Biochemist: The target is a DUF6318 family protein from Nocardioides: MTHLRLAALLAAAALLAAGCSDDDPKPRVDPTPSASPSESPTPTQASSPAVSPSPATAVEAVRLWVRERNIALGSGKTGPLRDLTSPGCSSCEPYIDLIEDVYRAGGRYETTGWTVDNARELKPFEVTAAVTMNGGTMFASADASPDEYAEDKAIFRFRLKAAGGKTKVVFIGLVR

The starting minibinder is: MTRRELREELHRKMRRNVKKFDEKMRAERARLEAAGEATPEAIAEAYARLREEAKKELLASLTEEELALYRRMPAF

Modelled complex:
Amino acid sequence: MTHLRLAALLAAAALLAAGCSDDDPKPRVDPTPSASPSESPTPTQASSPAVSPSPATAVEAVRLWVRERNIALGSGKTGPLRDLTSPGCSSCEPYIDLIEDVYRAGGRYETTGWTVDNARELKPFEVTAAVTMNGGTMFASADASPDEYAEDKAIFRFRLKAAGGKTKVVFIGLVR
Amino acid sequence: MTRRELREELHRKMRRNVKKFDEKMRAERARLEAAGEATPEAIAEAYARLREEAKKELLASLTEEELALYRRMPAF
Repeated sequence: MTHLRLAALLAAAALLAAGCSDDDPKPRVDPTPSASPSESPTPTQASSPAVSPSPATAVEAVRLWVRERNIALGSGKTGPLRDLTSPGCSSCEPYIDLIEDVYRAGGRYETTGWTVDNARELKPFEVTAAVTMNGGTMFASADASPDEYAEDKAIFRFRLKAAGGKTKVVFIGLVR
Repeated sequence: MTRRELREELHRKMRRNVKKFDEKMRAERARLEAAGEATPEAIAEAYARLREEAKKELLASLTEEELALYRRMPAF
């Protein structure tokens, strides 16, 4: 029996030292004397917002989701993106499925994907993001002609849910 | 039709398709539960099947211009 031809999928793309740096962070402690940072006067700092699902946390979840989607566009590997996405987010599926379908057909994208120009949490766990959708080229299959497309802009609304120590996208929709 | 109008129409079709999928999946889950067959495997199979059907329905509902835009959706 000759099942030699299965899944000769070589994991040759191990060269990913292009870590988006994950080490940013510490310097954001500002017990500094510049005590009049220009933030709201409410004692929001009274509790440690770094732990709760604060506005910065929801906005960061959206930025991370977009970053992982950009990575998926360039590699076809959607696992990390799906890890940031609720399994029941049916509105998310088109934004992920199309990438998987193109790569499954032997195609690819050559693009930097989305740039988040601005993102604001207008209600708890609901983020409005203005994005630039960078131009690029899509190859629908291994033998397809290049399909070049121009940059565009859009505004999306995301809803998120915190569960199990993770914040995941449960909804994405075009606002305009 | 302008590019903005084309994009809005595509997304309206996508939202309608997602809503219909959600209704079908909710009904199928309820059917499996009532029959005592709502195992994780059966639910996952129903989800996969209904999602494929929904995708085919969406693509069939698109004009050529909308389909071209849809295939570029990672870019917009």

Structural biologist: Every structure and every effect on binding discussed here is computed, not measured.

Biochemist: The first variant changes the binder's Y to M at position 47, Y to R at position 70 and P to L at position 74. What happens?

Structural biologist: That is expected to hurt. Position 47, in the second helix, hardly reaches the target either way. In the third, R70 gives up tyrosine's packing against target L98, while L74 moves from L98 and W114 to P94, Y95 and R69. The binder shifts, gaining contacts at its tail but losing salt bridges to target D97 and D147.

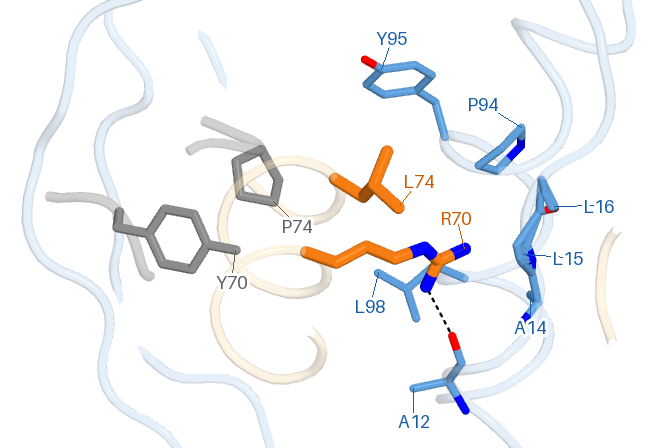
P to L at position 74 and Y to R at position 70 near target P94, Y95 and L98, with old side chains gray, new ones orange and target residues blue. Throughout, dashed lines are the polar contacts of just the one model drawn; only those that persist from model to model count as bonds in the text.

Biochemist: What about F to H at position 21, D to Y at position 22, Y to N at position 47 and Y to L at position 70?

Structural biologist: These are expected to hurt badly, and no reliable binding arrangement emerges. Originally, first-helix F21 rests against target S90 and D22 hydrogen-bonds to it. Disturbing both, along with Y70, may remove too much support.

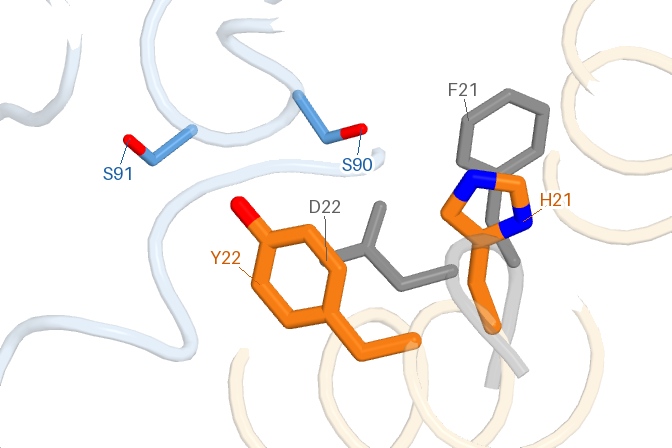
D to Y at position 22 and F to H at position 21, with target S90 and S91.

Biochemist: Next are R to Y at position 3, R to F at position 7 and A to V at position 75.

Structural biologist: The set is predicted to hurt. Both first-helix arginines form salt bridges with target D152, which uncharged rings cannot replace. F7 keeps contact with target L174 and adds M133, and V75 reaches L73, T111 and Y149, but this extra packing apparently fails to compensate.

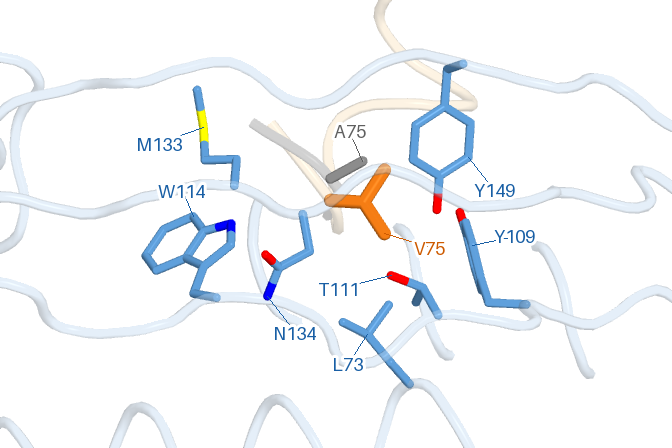
A to V at position 75, with target L73, T111 and Y149.

Biochemist: And R to E at position 7, V to K at position 18, Y to H at position 47 and Y to V at position 70?

Structural biologist: Expect them to hurt severely; the binder cannot be placed with confidence. E7 would bring a negative charge toward target D152, and K18 puts a long, charged chain where valine fits against target S90 and S91. Either could contribute.

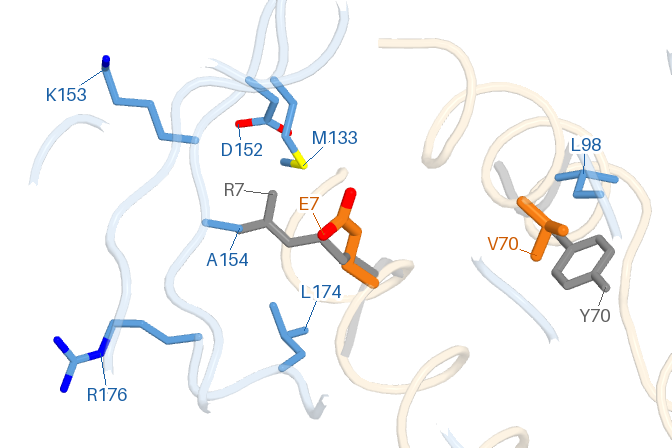
R to E at position 7 and Y to V at position 70, overlaid on the earlier pose, with target D152, L174 and L98.

Biochemist: Suppose we change R to G at position 3, V to L at position 18, R to K at position 51 and P to D at position 74.

Structural biologist: That should hurt greatly, leaving the complex uncertain. G3 cannot pair with target D152, and D74 would place a charge beside nonpolar target L98. Second-helix R51 bridges target E93 and D97, and lysine keeps its charge but perhaps not its geometry.

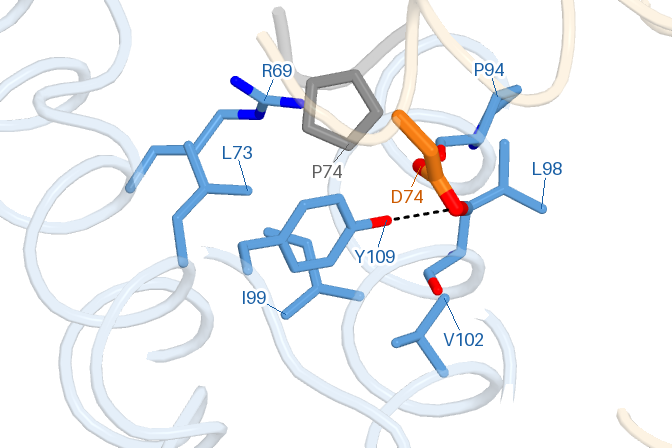
P to D at position 74, with target L73, L98, I99 and Y109.

Biochemist: How about Y to Q at position 70, A to V at position 75 and F to Y at position 76?

Structural biologist: They are expected to hurt. Q70 only grazes target L98, and V75, like alanine, makes just glancing contacts here. The terminal F76 lies against target M133, whereas Y76 finds no stable partner. Weaker nonpolar packing is a plausible cause.

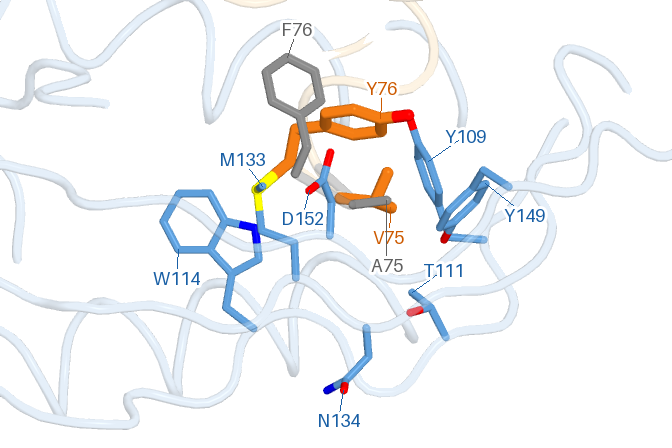
F to Y at position 76 and A to V at position 75, with target W114 and M133.

Biochemist: Now take R to E at position 3, R to T at position 7, D to N at position 22 and F to Y at position 76.

Structural biologist: The prediction is that they hurt a great deal, with no dependable placement. Both arginines that pair with target D152 are gone, and one becomes a potentially repelling acid. N22 could in principle still hydrogen-bond to target S90, so its share is unclear.

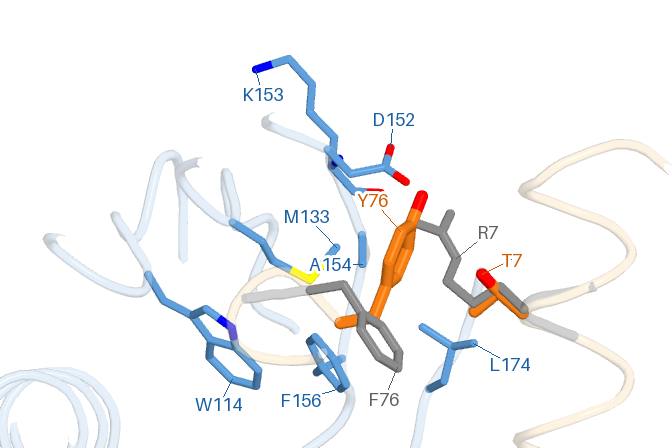
F to Y at position 76 and R to T at position 7, overlaid on the earlier pose, with target M133 and D152.

Biochemist: What of R to F at position 7, R to S at position 51 and R to V at position 71?

Structural biologist: These too should hurt heavily, and the binder's position is unresolved. The changes remove charges that meet target D152, E93 and D97. R71, in the third helix, bonds to target Y109 through backbone, so its side chain may matter less.

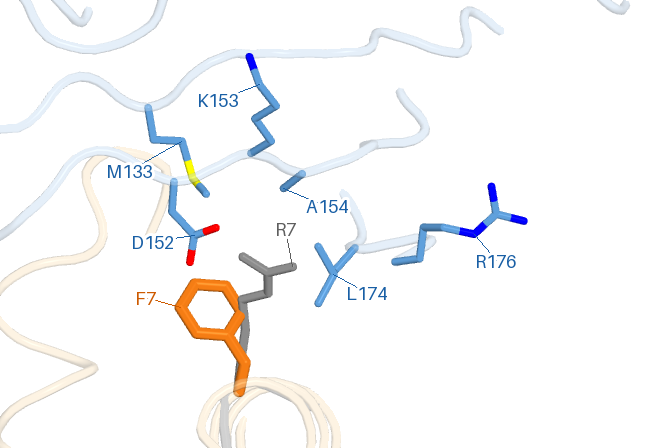
R to F at position 7, overlaid on the earlier pose, with target D152 and L174.

Biochemist: Then Y to D at position 47, R to Y at position 51, K to N at position 55 and F to L at position 76?

Structural biologist: Together they are expected to hurt. The binder docks differently, with D47 pairing with target R159 and Y51 against S90, S91 and F171. The second helix loses its salt bridges to target E93, D97 and D101, which suggests those charges help orient it. L76 only brushes target M133 and W114.

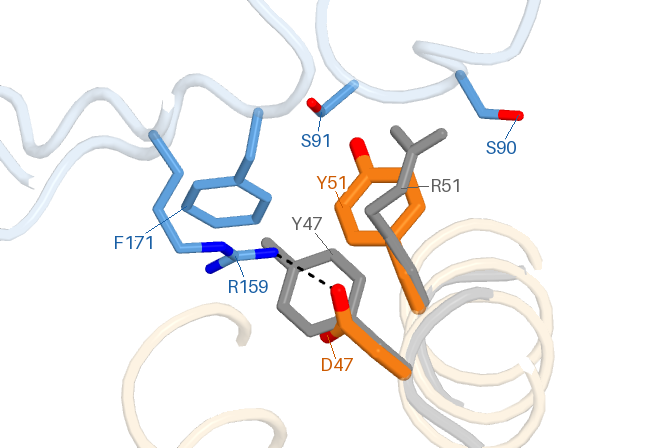
R to Y at position 51 and Y to D at position 47, the old binder overlaid on the new pose, with target S90, R159 and F171.

Biochemist: Consider Y to F at position 47, K to R at position 55 and R to Q at position 71.

Structural biologist: This combination is predicted to hurt. Yet F47 stays peripheral, R55 keeps the salt bridge to target D101, and Q71 keeps the backbone bond to Y109. The binder shifts and its R7 leaves target L174, but the changed residues' own contacts don't explain the result.

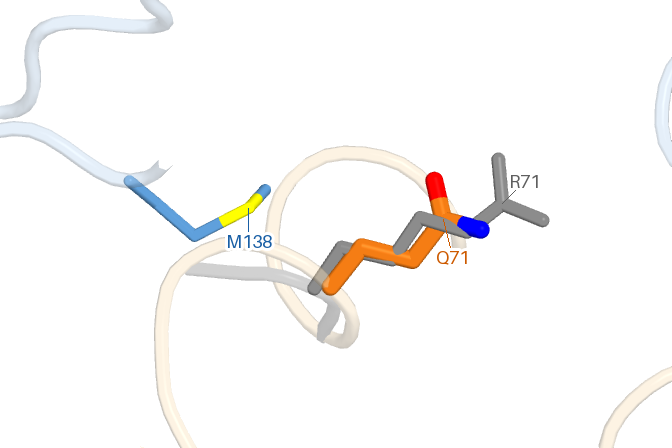
R to Q at position 71, the old binder overlaid on the new pose, with target M138.

Biochemist: What follows from R to E at position 26, R to K at position 29 and I to V at position 43?

Structural biologist: They are expected to help, and this becomes the running best. None of these positions, in the first and second helices, holds a lasting target contact before or after. The binder settles a little differently, but direct contacts offer no explanation.

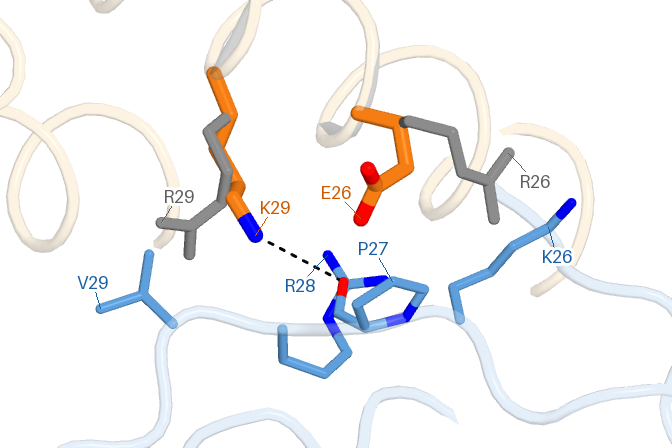
R to K at position 29 and R to E at position 26, the old binder overlaid on the new pose, with target K26, P27 and R28.

Biochemist: On that background, what about E to D at position 26, K to L at position 29, A to S at position 44 and L to E at position 50?

Structural biologist: Those should hurt. Again none engages the target steadily. As the binder shifts, its M73 gains target P94 and its R72 loses Y149. Aspartate and serine favor helices less than the residues they replace, so the effect may be indirect.

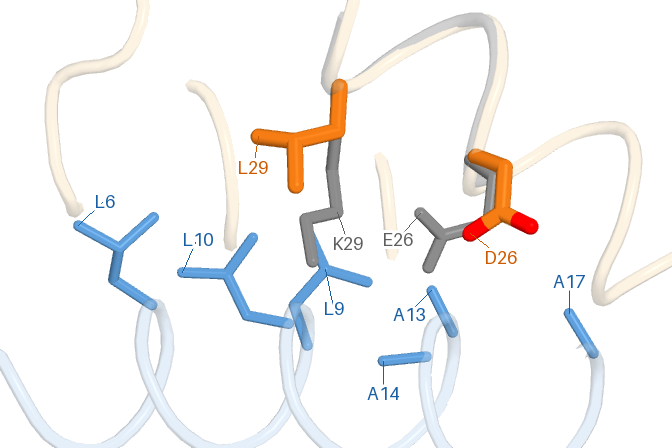
K to L at position 29 and E to D at position 26, the old binder overlaid on the new pose, with target L6, L9 and L10.

Biochemist: And M to I at position 14, F to W at position 21 and R to P at position 72?

Structural biologist: They are expected to hurt sharply, with no trustworthy complex. In the running best, first-helix M14 lies against target P94 and Y95, while R72 pairs with D147 and rests on Y149. Proline removes that charge and could distort the third helix, and branched I14 or bulky W21 may fit poorly.

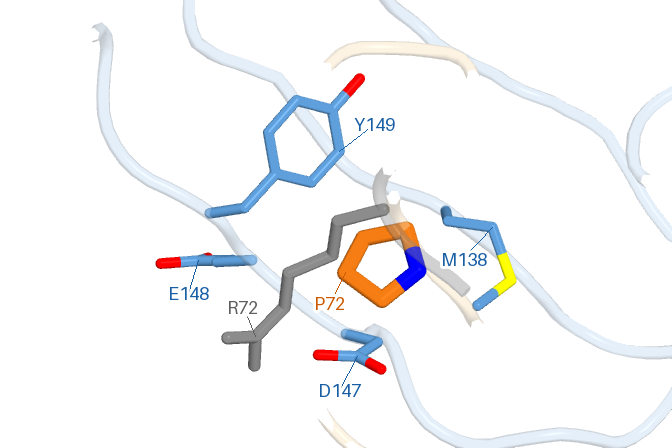
R to P at position 72, with target D147 and Y149.

Biochemist: Next come R to I at position 15, K to N at position 19, E to Q at position 52 and K to R at position 55.

Structural biologist: Predictions say these hurt badly, leaving the docking in doubt. Of the original residues, only K55 has a steady partner, target D101, and arginine preserved that pairing earlier. The contacts don't account for such a large drop.

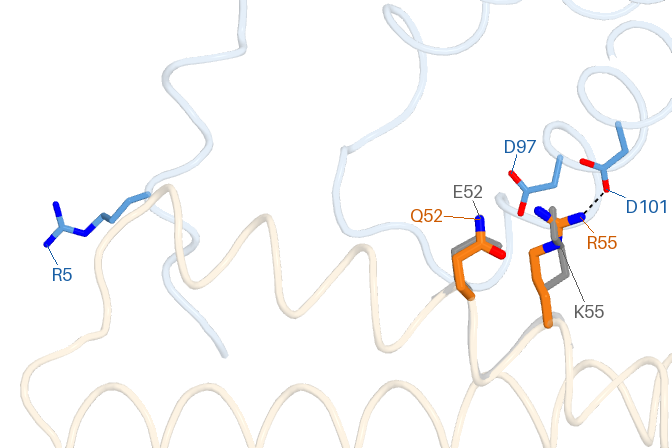
K to R at position 55 and E to Q at position 52, with target D97 and D101.

Biochemist: What about E to Q at position 8, K to M at position 19, Y to R at position 47 and F to Q at position 76?

Structural biologist: These are expected to help, and all carry into the running best. Q76 trades target W114 and M133 for packing against Y149 and a hydrogen bond to A150's backbone, a good use of its amide. R47 gives up hydrogen bonds that Y47 now makes to target P87 and E93. In the first helix, Q8 skims target L174 to R176 and M19 stays clear. Binder K55 also takes over target D97 from R51, so no single change earns the credit.

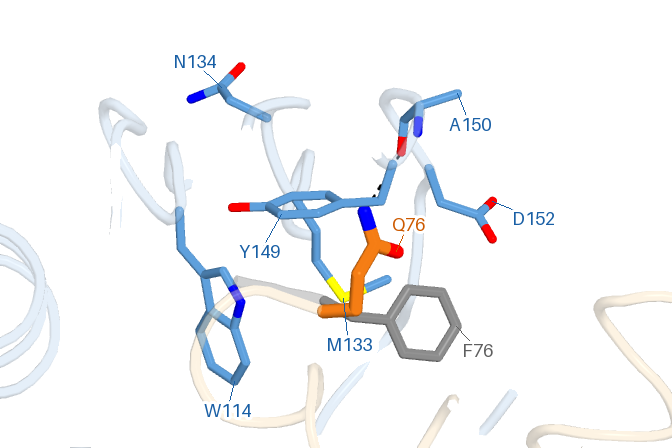
F to Q at position 76, with target M133, Y149 and A150.

Biochemist: From there, what do R to L at position 3, R to H at position 72 and Q to L at position 76 do?

Structural biologist: They should hurt. Position 3 is marginal by now, with either residue. H72 replaces the salt bridge to target D147 with a hydrogen bond, and L76 leaves Y149 and A150 for M133. Binder A75 also loses target Y109. The tail's polar contacts seem worth keeping.

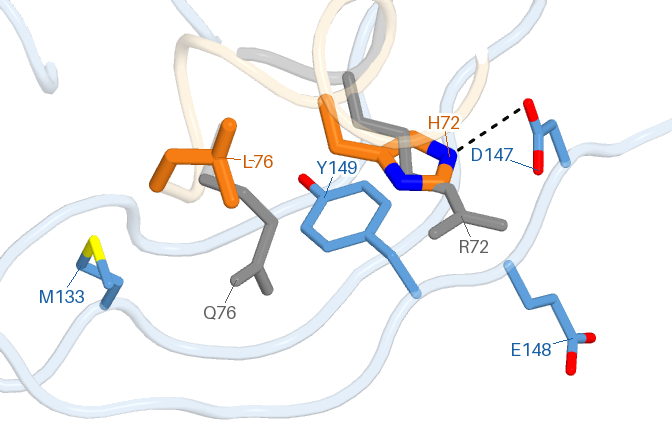
Q to L at position 76 and R to H at position 72, the old binder overlaid on the new pose, with target M133, D147 and Y149.

Biochemist: And V to D at position 18, F to H at position 21 and P to G at position 74?

Structural biologist: That is expected to help greatly, giving a new running best. The changed residues actually touch less: D18 keeps target S90 but not S91, H21 only grazes S90, and G74 keeps the backbone bond to R69 while releasing L98, I99 and Y109. Elsewhere, binder R51, Y70 and Q76 gain target P87, P94 and M133, respectively. Glycine's flexibility may let the tail settle better, though nothing isolates it.

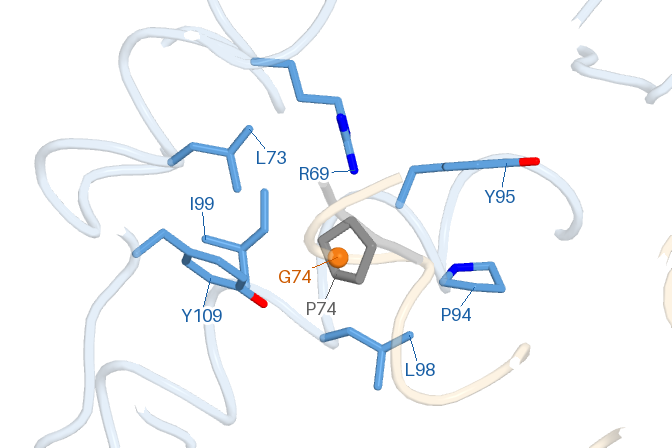
P to G at position 74, with target R69, L98, I99 and Y109.

Biochemist: What about D to L at position 18, Y to V at position 70 and G to F at position 74?

Structural biologist: Expect these to hurt severely, with no credible placement. L18 puts a nonpolar chain by target S90, V70 is probably too short to cover P94 and L98 as tyrosine does, and F74 may crowd the backbone contact with R69.

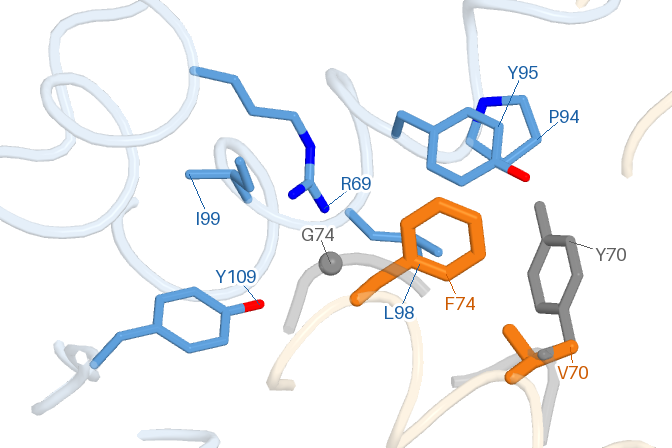
G to F at position 74 and Y to V at position 70, overlaid on the earlier pose, with target R69, P94 and L98.

Biochemist: Which design is best overall?

Structural biologist: The one that adds D18, H21 and G74 to the earlier E26, K29, V43, Q8, M19, R47 and Q76. It is predicted to bind far better than the start, with a confidently modelled interface: MTRRELRQELHRKMRRNDMKHDEKMEAEKARLEAAGEATPEAVAEARARLREEAKKELLASLTEEELALYRRMGAQ

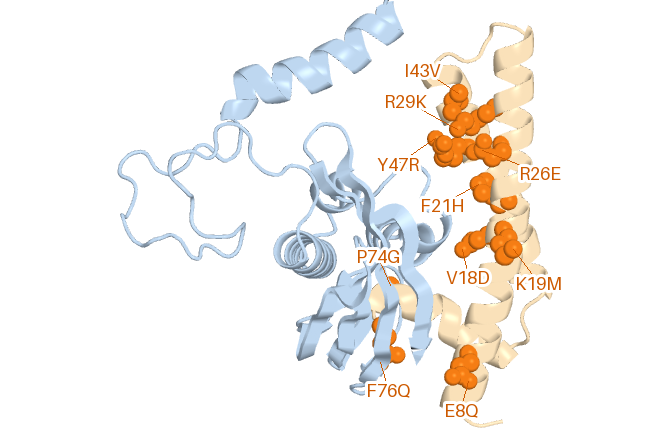
The final complex, target pale blue and binder pale orange, with side chains that differ from the start as orange spheres.

Biochemist: So what does this target want from a binder?

Structural biologist: The predictions favor positive side chains facing its acids: binder R7 at target D152, R51 at E93, K55 at D97 and D101, and R72 at D147. They favor nonpolar or aromatic packing, with binder M14, Y70 and M73 covering target P94, Y95 and L98 between them, and H11 against L174. Short polar residues, binder D18 and D22, suit target S90. At the tail, they favor flexible G74 bonding to target R69, A75 against Y109 and Y149, and Q76 reaching A150's backbone.

They disfavor removing or reversing those positive charges, replacing Y70, and putting leucine, phenylalanine or aspartate at position 74. Since the changes always come in groups, each single-position preference remains an inference.